Substitutions in a minibinder against a Vibrio acetyltransferase

The surface that the binder covers on ribosomal-protein-S5-alanine N-acetyltransferase from Vibrio is mostly helical, with some strand and loop, and it mixes polar side chains with hydrophobic ones. The binder has 67 residues, with a loop joining its first and second helices.

Target sequence: MFKDFFNIDGKSYSISLLSVSDSKPITDYYKRNNKHLTQWEPRSNDNLEMQSNWQKYISSIIREYNLARFFSFVVKVDSKIVGIININDVKKKPHYSCNISYSSDLAYQGRGIIKSSIDIILEWMAKYQKIKYVTAYCMTNNKKSLKLLNSLNFQRIGLFKDYAIVNNEWKDFYLLKKELTQIF

Starting binder sequence: DEEREQAAKLLENEKLIKKLREEGDKLYEQIDAAFEKGEEPSEELFERLDDVFRRLQDALMWQAENN

All structures and binding changes described here come from computation, and none is measured in the lab. Each step makes one substitution in the incumbent, the best design so far, and is judged against it.

Problem 1. What would you expect L56V, in the binder's second helix, to do to the strength of binding, if anything?

Solution. Probably nothing, and the starting design remains the incumbent. Val56 rests against the target's Asn66, but the starting design cannot be placed reliably on the target, so there are no earlier contacts to compare.

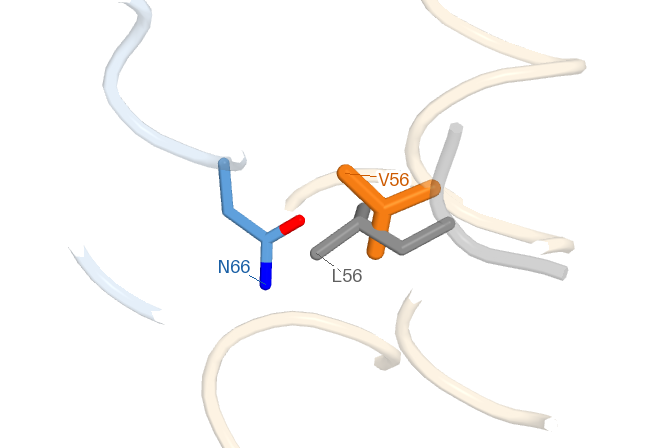
L56V beside target Asn66, with the old side chain in gray, the new one in orange and the target in blue. These views use one predicted model apiece and draw its polar contacts as dashes; the discussion ignores those that don't recur across predictions.

Problem 2. In which direction does predicted binding move with F46M, in the second helix?

Solution. Downward, so Phe46 stays. A flexible side chain replaces an aromatic ring, but neither design has a dependable placement, and contacts cannot explain the decline.

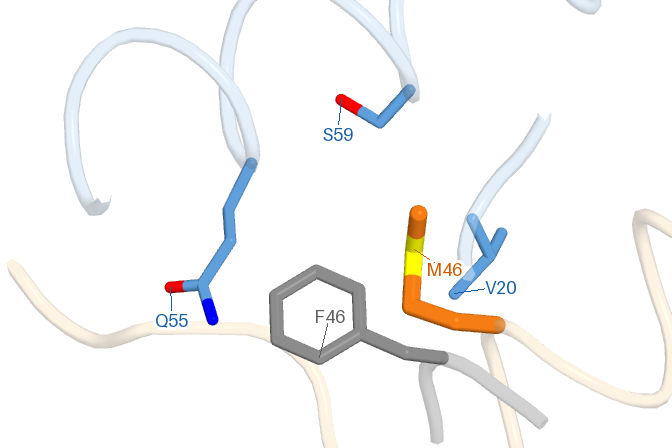
F46M with target Val20, Gln55 and Ser59.

Problem 3. Say what E40H, in the loop between the helices, does to the modelled interaction with the target.

Solution. It tightens the modelled interaction greatly, and this design becomes the incumbent. The binder, whose position is uncertain with Glu40, now settles on the target, with His40 hydrogen bonding to the target's Gln55. That bond may help anchor the loop, although removing a negative charge could also contribute.

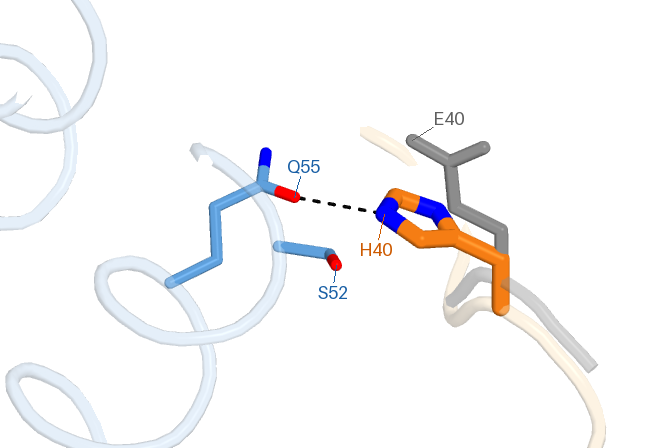
E40H with target Ser52 and Gln55.

Problem 4. With His40 in place, is L56V in the second helix predicted to be a gain-of-affinity substitution?

Solution. No, predicted affinity is about the same, and Leu56 is kept. Leucine and valine both lie against the target's Asn66, which suggests that either aliphatic side chain can supply this contact.

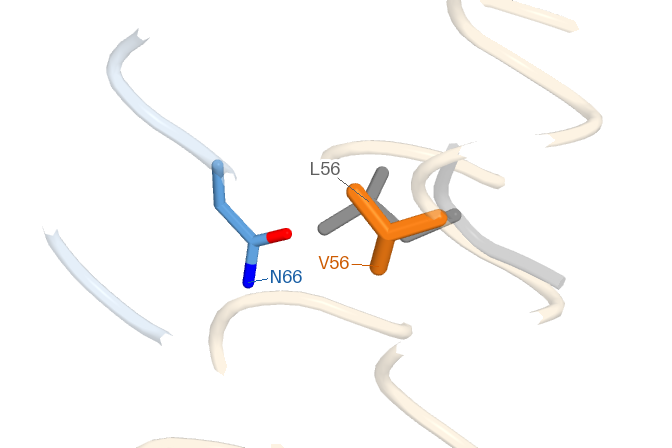
L56V in the His40 design, beside target Asn66.

Problem 5. What effect, if any, would you expect F53M in the second helix to have on binding strength?

Solution. It probably strengthens binding, and Met53 joins His40 in the incumbent. Phe53 touches the target's Met1, Leu17, Ile62 and Tyr65. Methionine keeps Ile62 and Tyr65 and trades the others for Ser19, while the binder's Gln57 now meets Leu17. A flexible hydrophobic chain may fit here better than a rigid ring, leaving room for its neighbour.

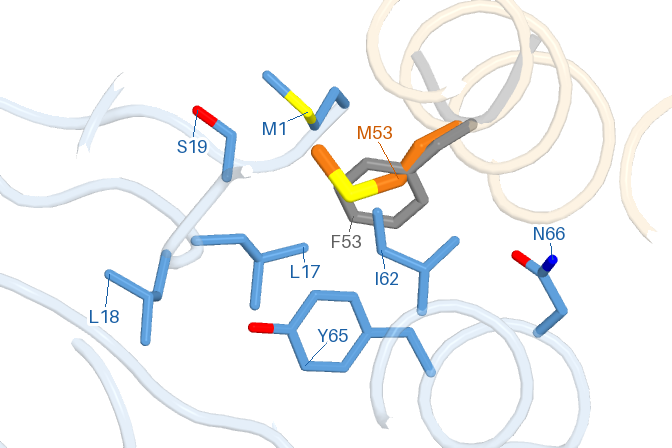
F53M among target Met1, Leu17, Ser19, Ile62 and Tyr65.

Problem 6. Which way does computed binding move with L60M, in the second helix?

Solution. Sharply downward, so the incumbent stands. Leu60 only grazes the target's Asn66, whereas Met60 sits against it, and the binder's Gln57 loses its hydrogen bond to the backbone of target Tyr65. The closer contact seems to come at the expense of a more useful bond nearby.

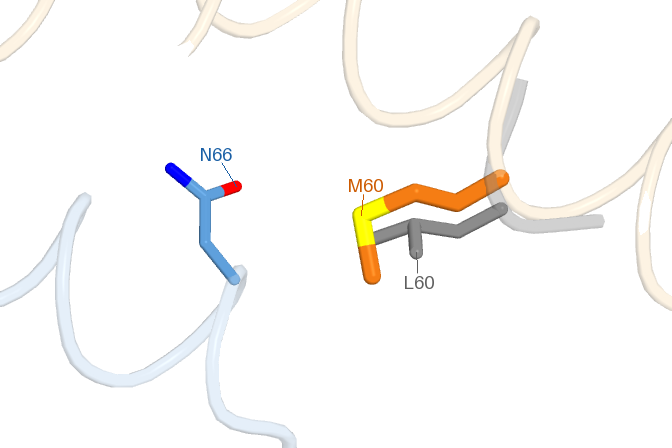
L60M beside target Asn66.

Problem 7. Say what Y28M, in the first helix, does to the predicted interaction.

Solution. It loosens the predicted interaction severely and is discarded. Tyr28 lies across the target's Ser59, Ser60 and Arg63, and with methionine the binder has no reliable placement. The broad ring probably covers this stretch of helix in a way that a narrow chain cannot.

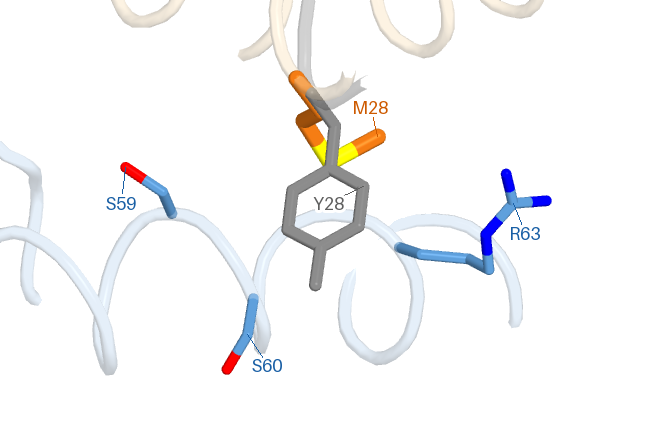
Y28M with target Ser59, Ser60 and Arg63.

Problem 8. Is M61V, late in the second helix, expected to raise affinity?

Solution. No, it greatly reduces predicted affinity, and Met61 stays. Met61 nestles against the target's Met1 and Tyr128, while the valine design has no clear position on the target. Valine may be too short to reach these residues, and its branching near the backbone is less suited to a helix.

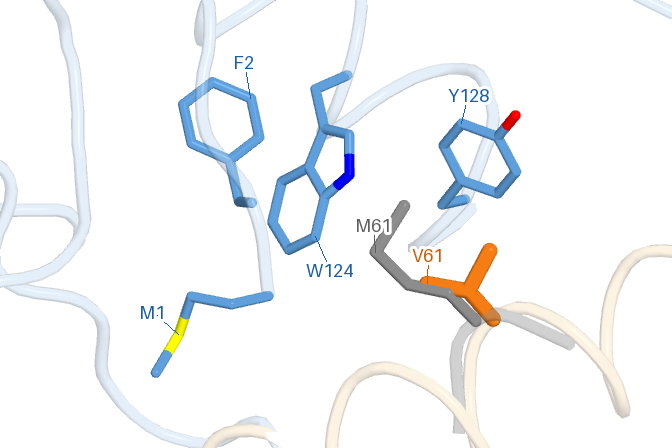
M61V with target Met1, Phe2, Trp124 and Tyr128.

Problem 9. What would you expect R54W, in the second helix, to do to the strength of binding?

Solution. Probably strengthen it, so Trp54 is carried forward with His40 and Met53. Arg54 contacts the target's Met1, and tryptophan reaches both Met1 and Leu17. Its large ring plausibly suits this hydrophobic patch better than a charged group does.

The binder's other contacts shift too, and may share in the gain. Gln57 leaves target Met1 as Asp58 meets it, Met61 adds target Phe2, and Glu65 forms a salt bridge with target Lys127.

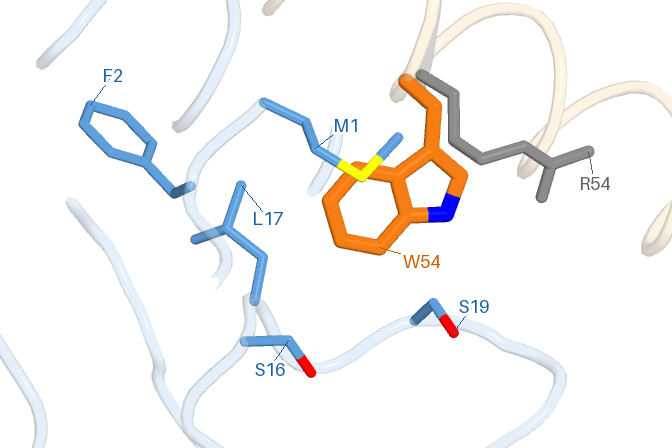
R54W with target Met1, Phe2, Ser16, Leu17 and Ser19.

Problem 10. In which direction does predicted binding move with Q57F, in the second helix?

Solution. Steeply downward, and the incumbent keeps Gln57. Glutamine leans on the target's Leu17 and hydrogen bonds to Asn66 and the backbone of Tyr65. With phenylalanine the arrangement of the complex becomes uncertain, probably because the ring adds bulk and cannot make those bonds.

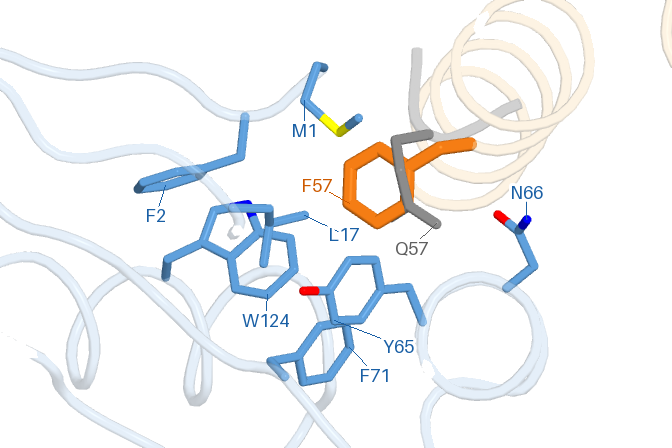
Q57F among target residues including Leu17, Tyr65, Asn66 and Phe71.

Problem 11. Say what D50M, in the second helix, does to the modelled interaction.

Solution. It makes the modelled interaction much looser, so Asp50 remains. Aspartate fits against the target's Ser19 and Val20 and hydrogen bonds to the backbone of Val20 and Ser21, whereas the methionine design cannot be placed with confidence. A carboxylate suits the exposed backbone NH groups where a helix begins, a role that methionine is unlikely to fill.

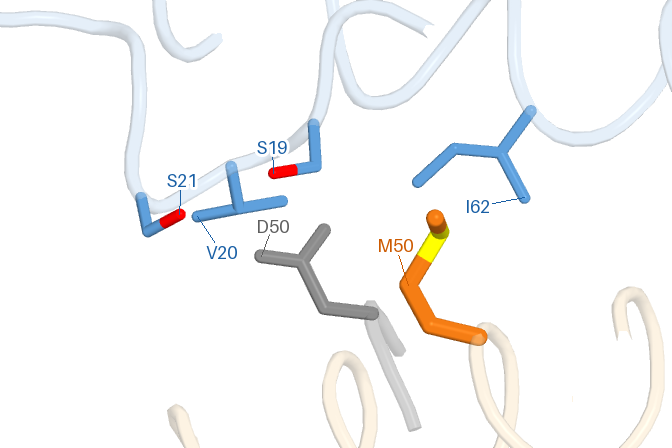
D50M with target Ser19, Val20, Ser21 and Ile62.

Problem 12. Is L60R, in the second helix, a predicted gain-of-affinity substitution?

Solution. No, computed affinity falls a long way, and Leu60 is retained. Where leucine merely brushes the target's Asn66, arginine hydrogen bonds to its backbone. However, the binder's Arg21 loses its own bond to that backbone, and Gln57 loses its bonds to target Tyr65 and Asn66. As with methionine in step 6, a longer side chain appears to disturb the neighbouring polar contacts.

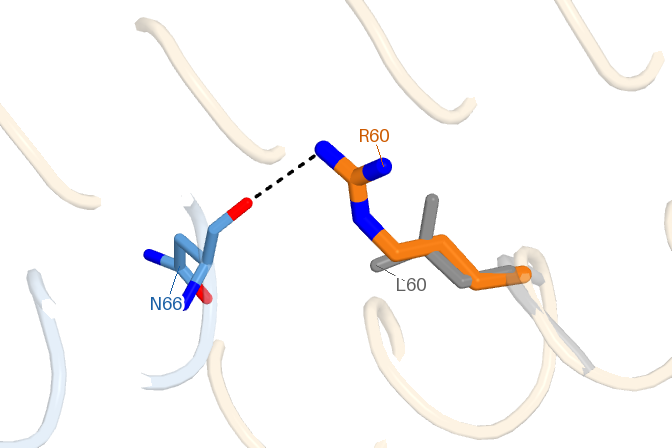
L60R beside target Asn66.

Problem 13. How would you expect L49F, in the second helix, to change binding strength, if at all?

Solution. It probably weakens binding a great deal, and the incumbent is unchanged. Leu49 tucks against the target's Ser59 and Ile62, and with phenylalanine no trustworthy arrangement emerges. Both side chains are hydrophobic, so the size or shape of the ring is the likely difficulty.

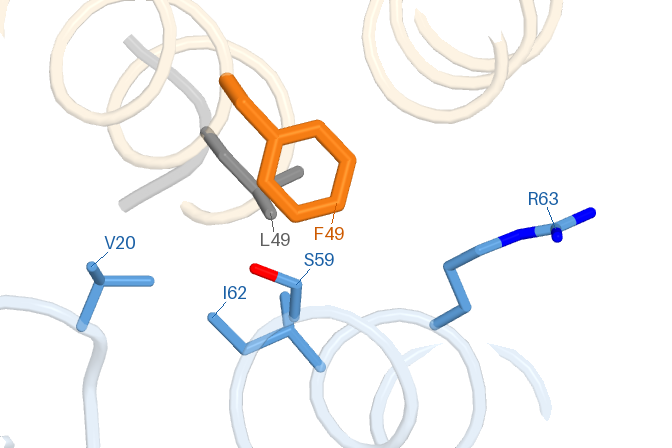
L49F with target Val20, Ser59, Ile62 and Arg63.

Problem 14. Which way does computed binding move with E65P, near the end of the second helix?

Solution. Downward, so Glu65 stays. Glutamate forms a salt bridge with the target's Lys127 and both touches and hydrogen bonds to Tyr128, while proline makes no consistent contact. Losing those interactions probably explains the decline, and proline may also distort the end of the helix.

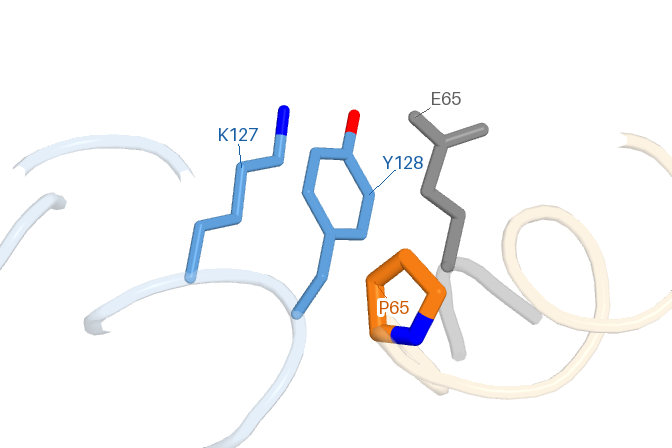
E65P with target Lys127 and Tyr128.

Problem 15. Say what L49Y, in the second helix, does to the predicted interaction.

Solution. It greatly loosens the predicted interaction and is not kept. Tyr49 retains leucine's contacts with target Ser59 and Ile62 and adds a hydrogen bond to the Ser59 backbone. The binder's Phe35, Met53 and Met61 also pick up target Gln55, Arg63 and Trp124, respectively.

In exchange, the binder's Arg21 loses its bond to the target's Asn66 backbone, Asp50 leaves target Ser19, and Met53 leaves target Tyr65. Taken with step 13, this suggests that an aromatic ring here pushes the binder out of its preferred fit.

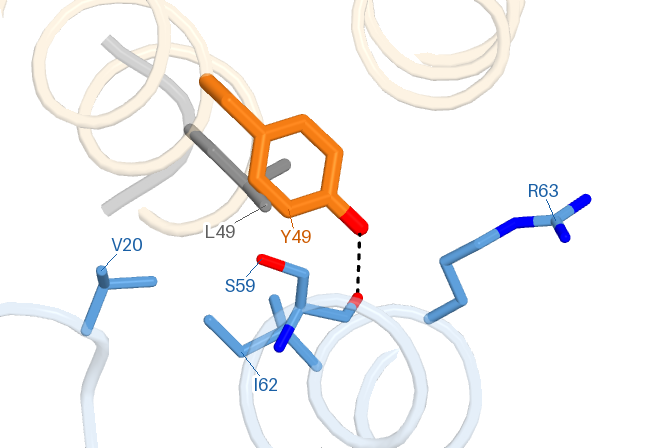
L49Y with target Val20, Ser59, Ile62 and Arg63.

Problem 16. Is F46Q, in the second helix, expected to bring a gain in affinity?

Solution. No, predicted affinity drops heavily, and Phe46 stays. Its ring rests on the target's Val20 and Gln55, and glutamine leaves the binder's position unresolved. Since methionine also does worse in step 2, this position may need a flat aromatic surface as well as hydrophobic character.

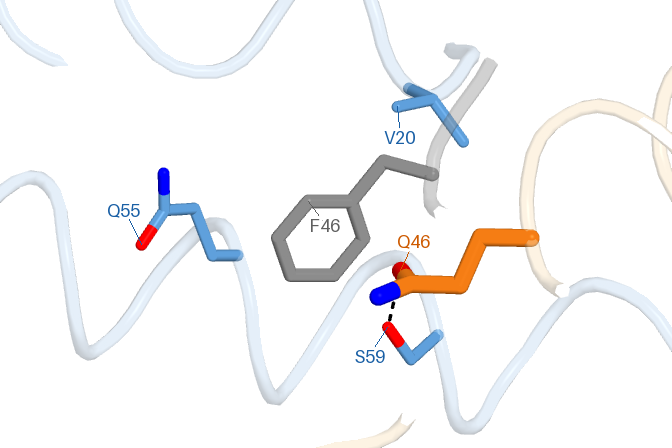
F46Q with target Val20, Gln55 and Ser59.

The best design overall carries E40H, F53M and R54W. It is predicted to bind far better than the starting design, and its interface is modelled with confidence.

Final binder sequence: DEEREQAAKLLENEKLIKKLREEGDKLYEQIDAAFEKGEHPSEELFERLDDVMWRLQDALMWQAENN

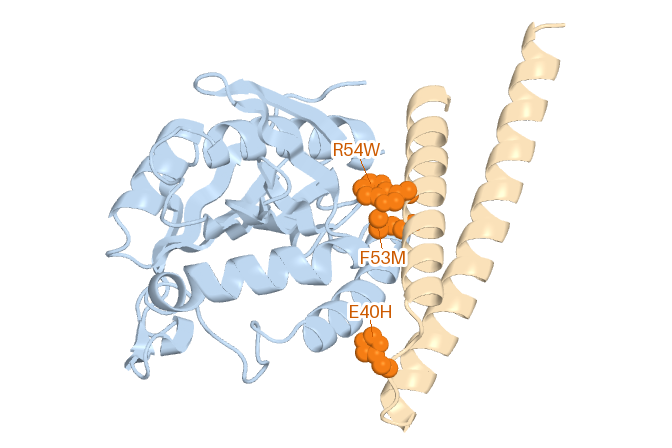
The whole final complex, with the target in pale blue, the binder in pale orange and the side chains changed by E40H, F53M and R54W as orange spheres.

The predictions favor a binder whose second helix carries most of the interface, with hydrophobic side chains matched to each site. These are aromatic Phe46 on target Val20 and Gln55, aliphatic Leu49 on Ser59 and Ile62, flexible Met53 on Ile62 and Tyr65, broad Trp54 on Met1 and Leu17, and long Met61 on Met1, Phe2 and Tyr128. The first helix adds the ring of Tyr28, and binder position 56 accepts either leucine or valine.

They also favor well-placed polar groups: His40 for target Gln55, Asp50 for the backbone of Val20 and Ser21, Gln57 for Asn66 and the Tyr65 backbone, and Glu65 for Lys127 and Tyr128. The changes to avoid in the binder are nonpolar replacements at 50, 57 and 65, loss of the rings at 28 and 46, an aromatic ring at 49, a short branched chain at 61 and a longer chain at 60. On this surface, a new contact can accompany weaker predicted binding when existing hydrogen bonds around target Tyr65 and Asn66 are lost.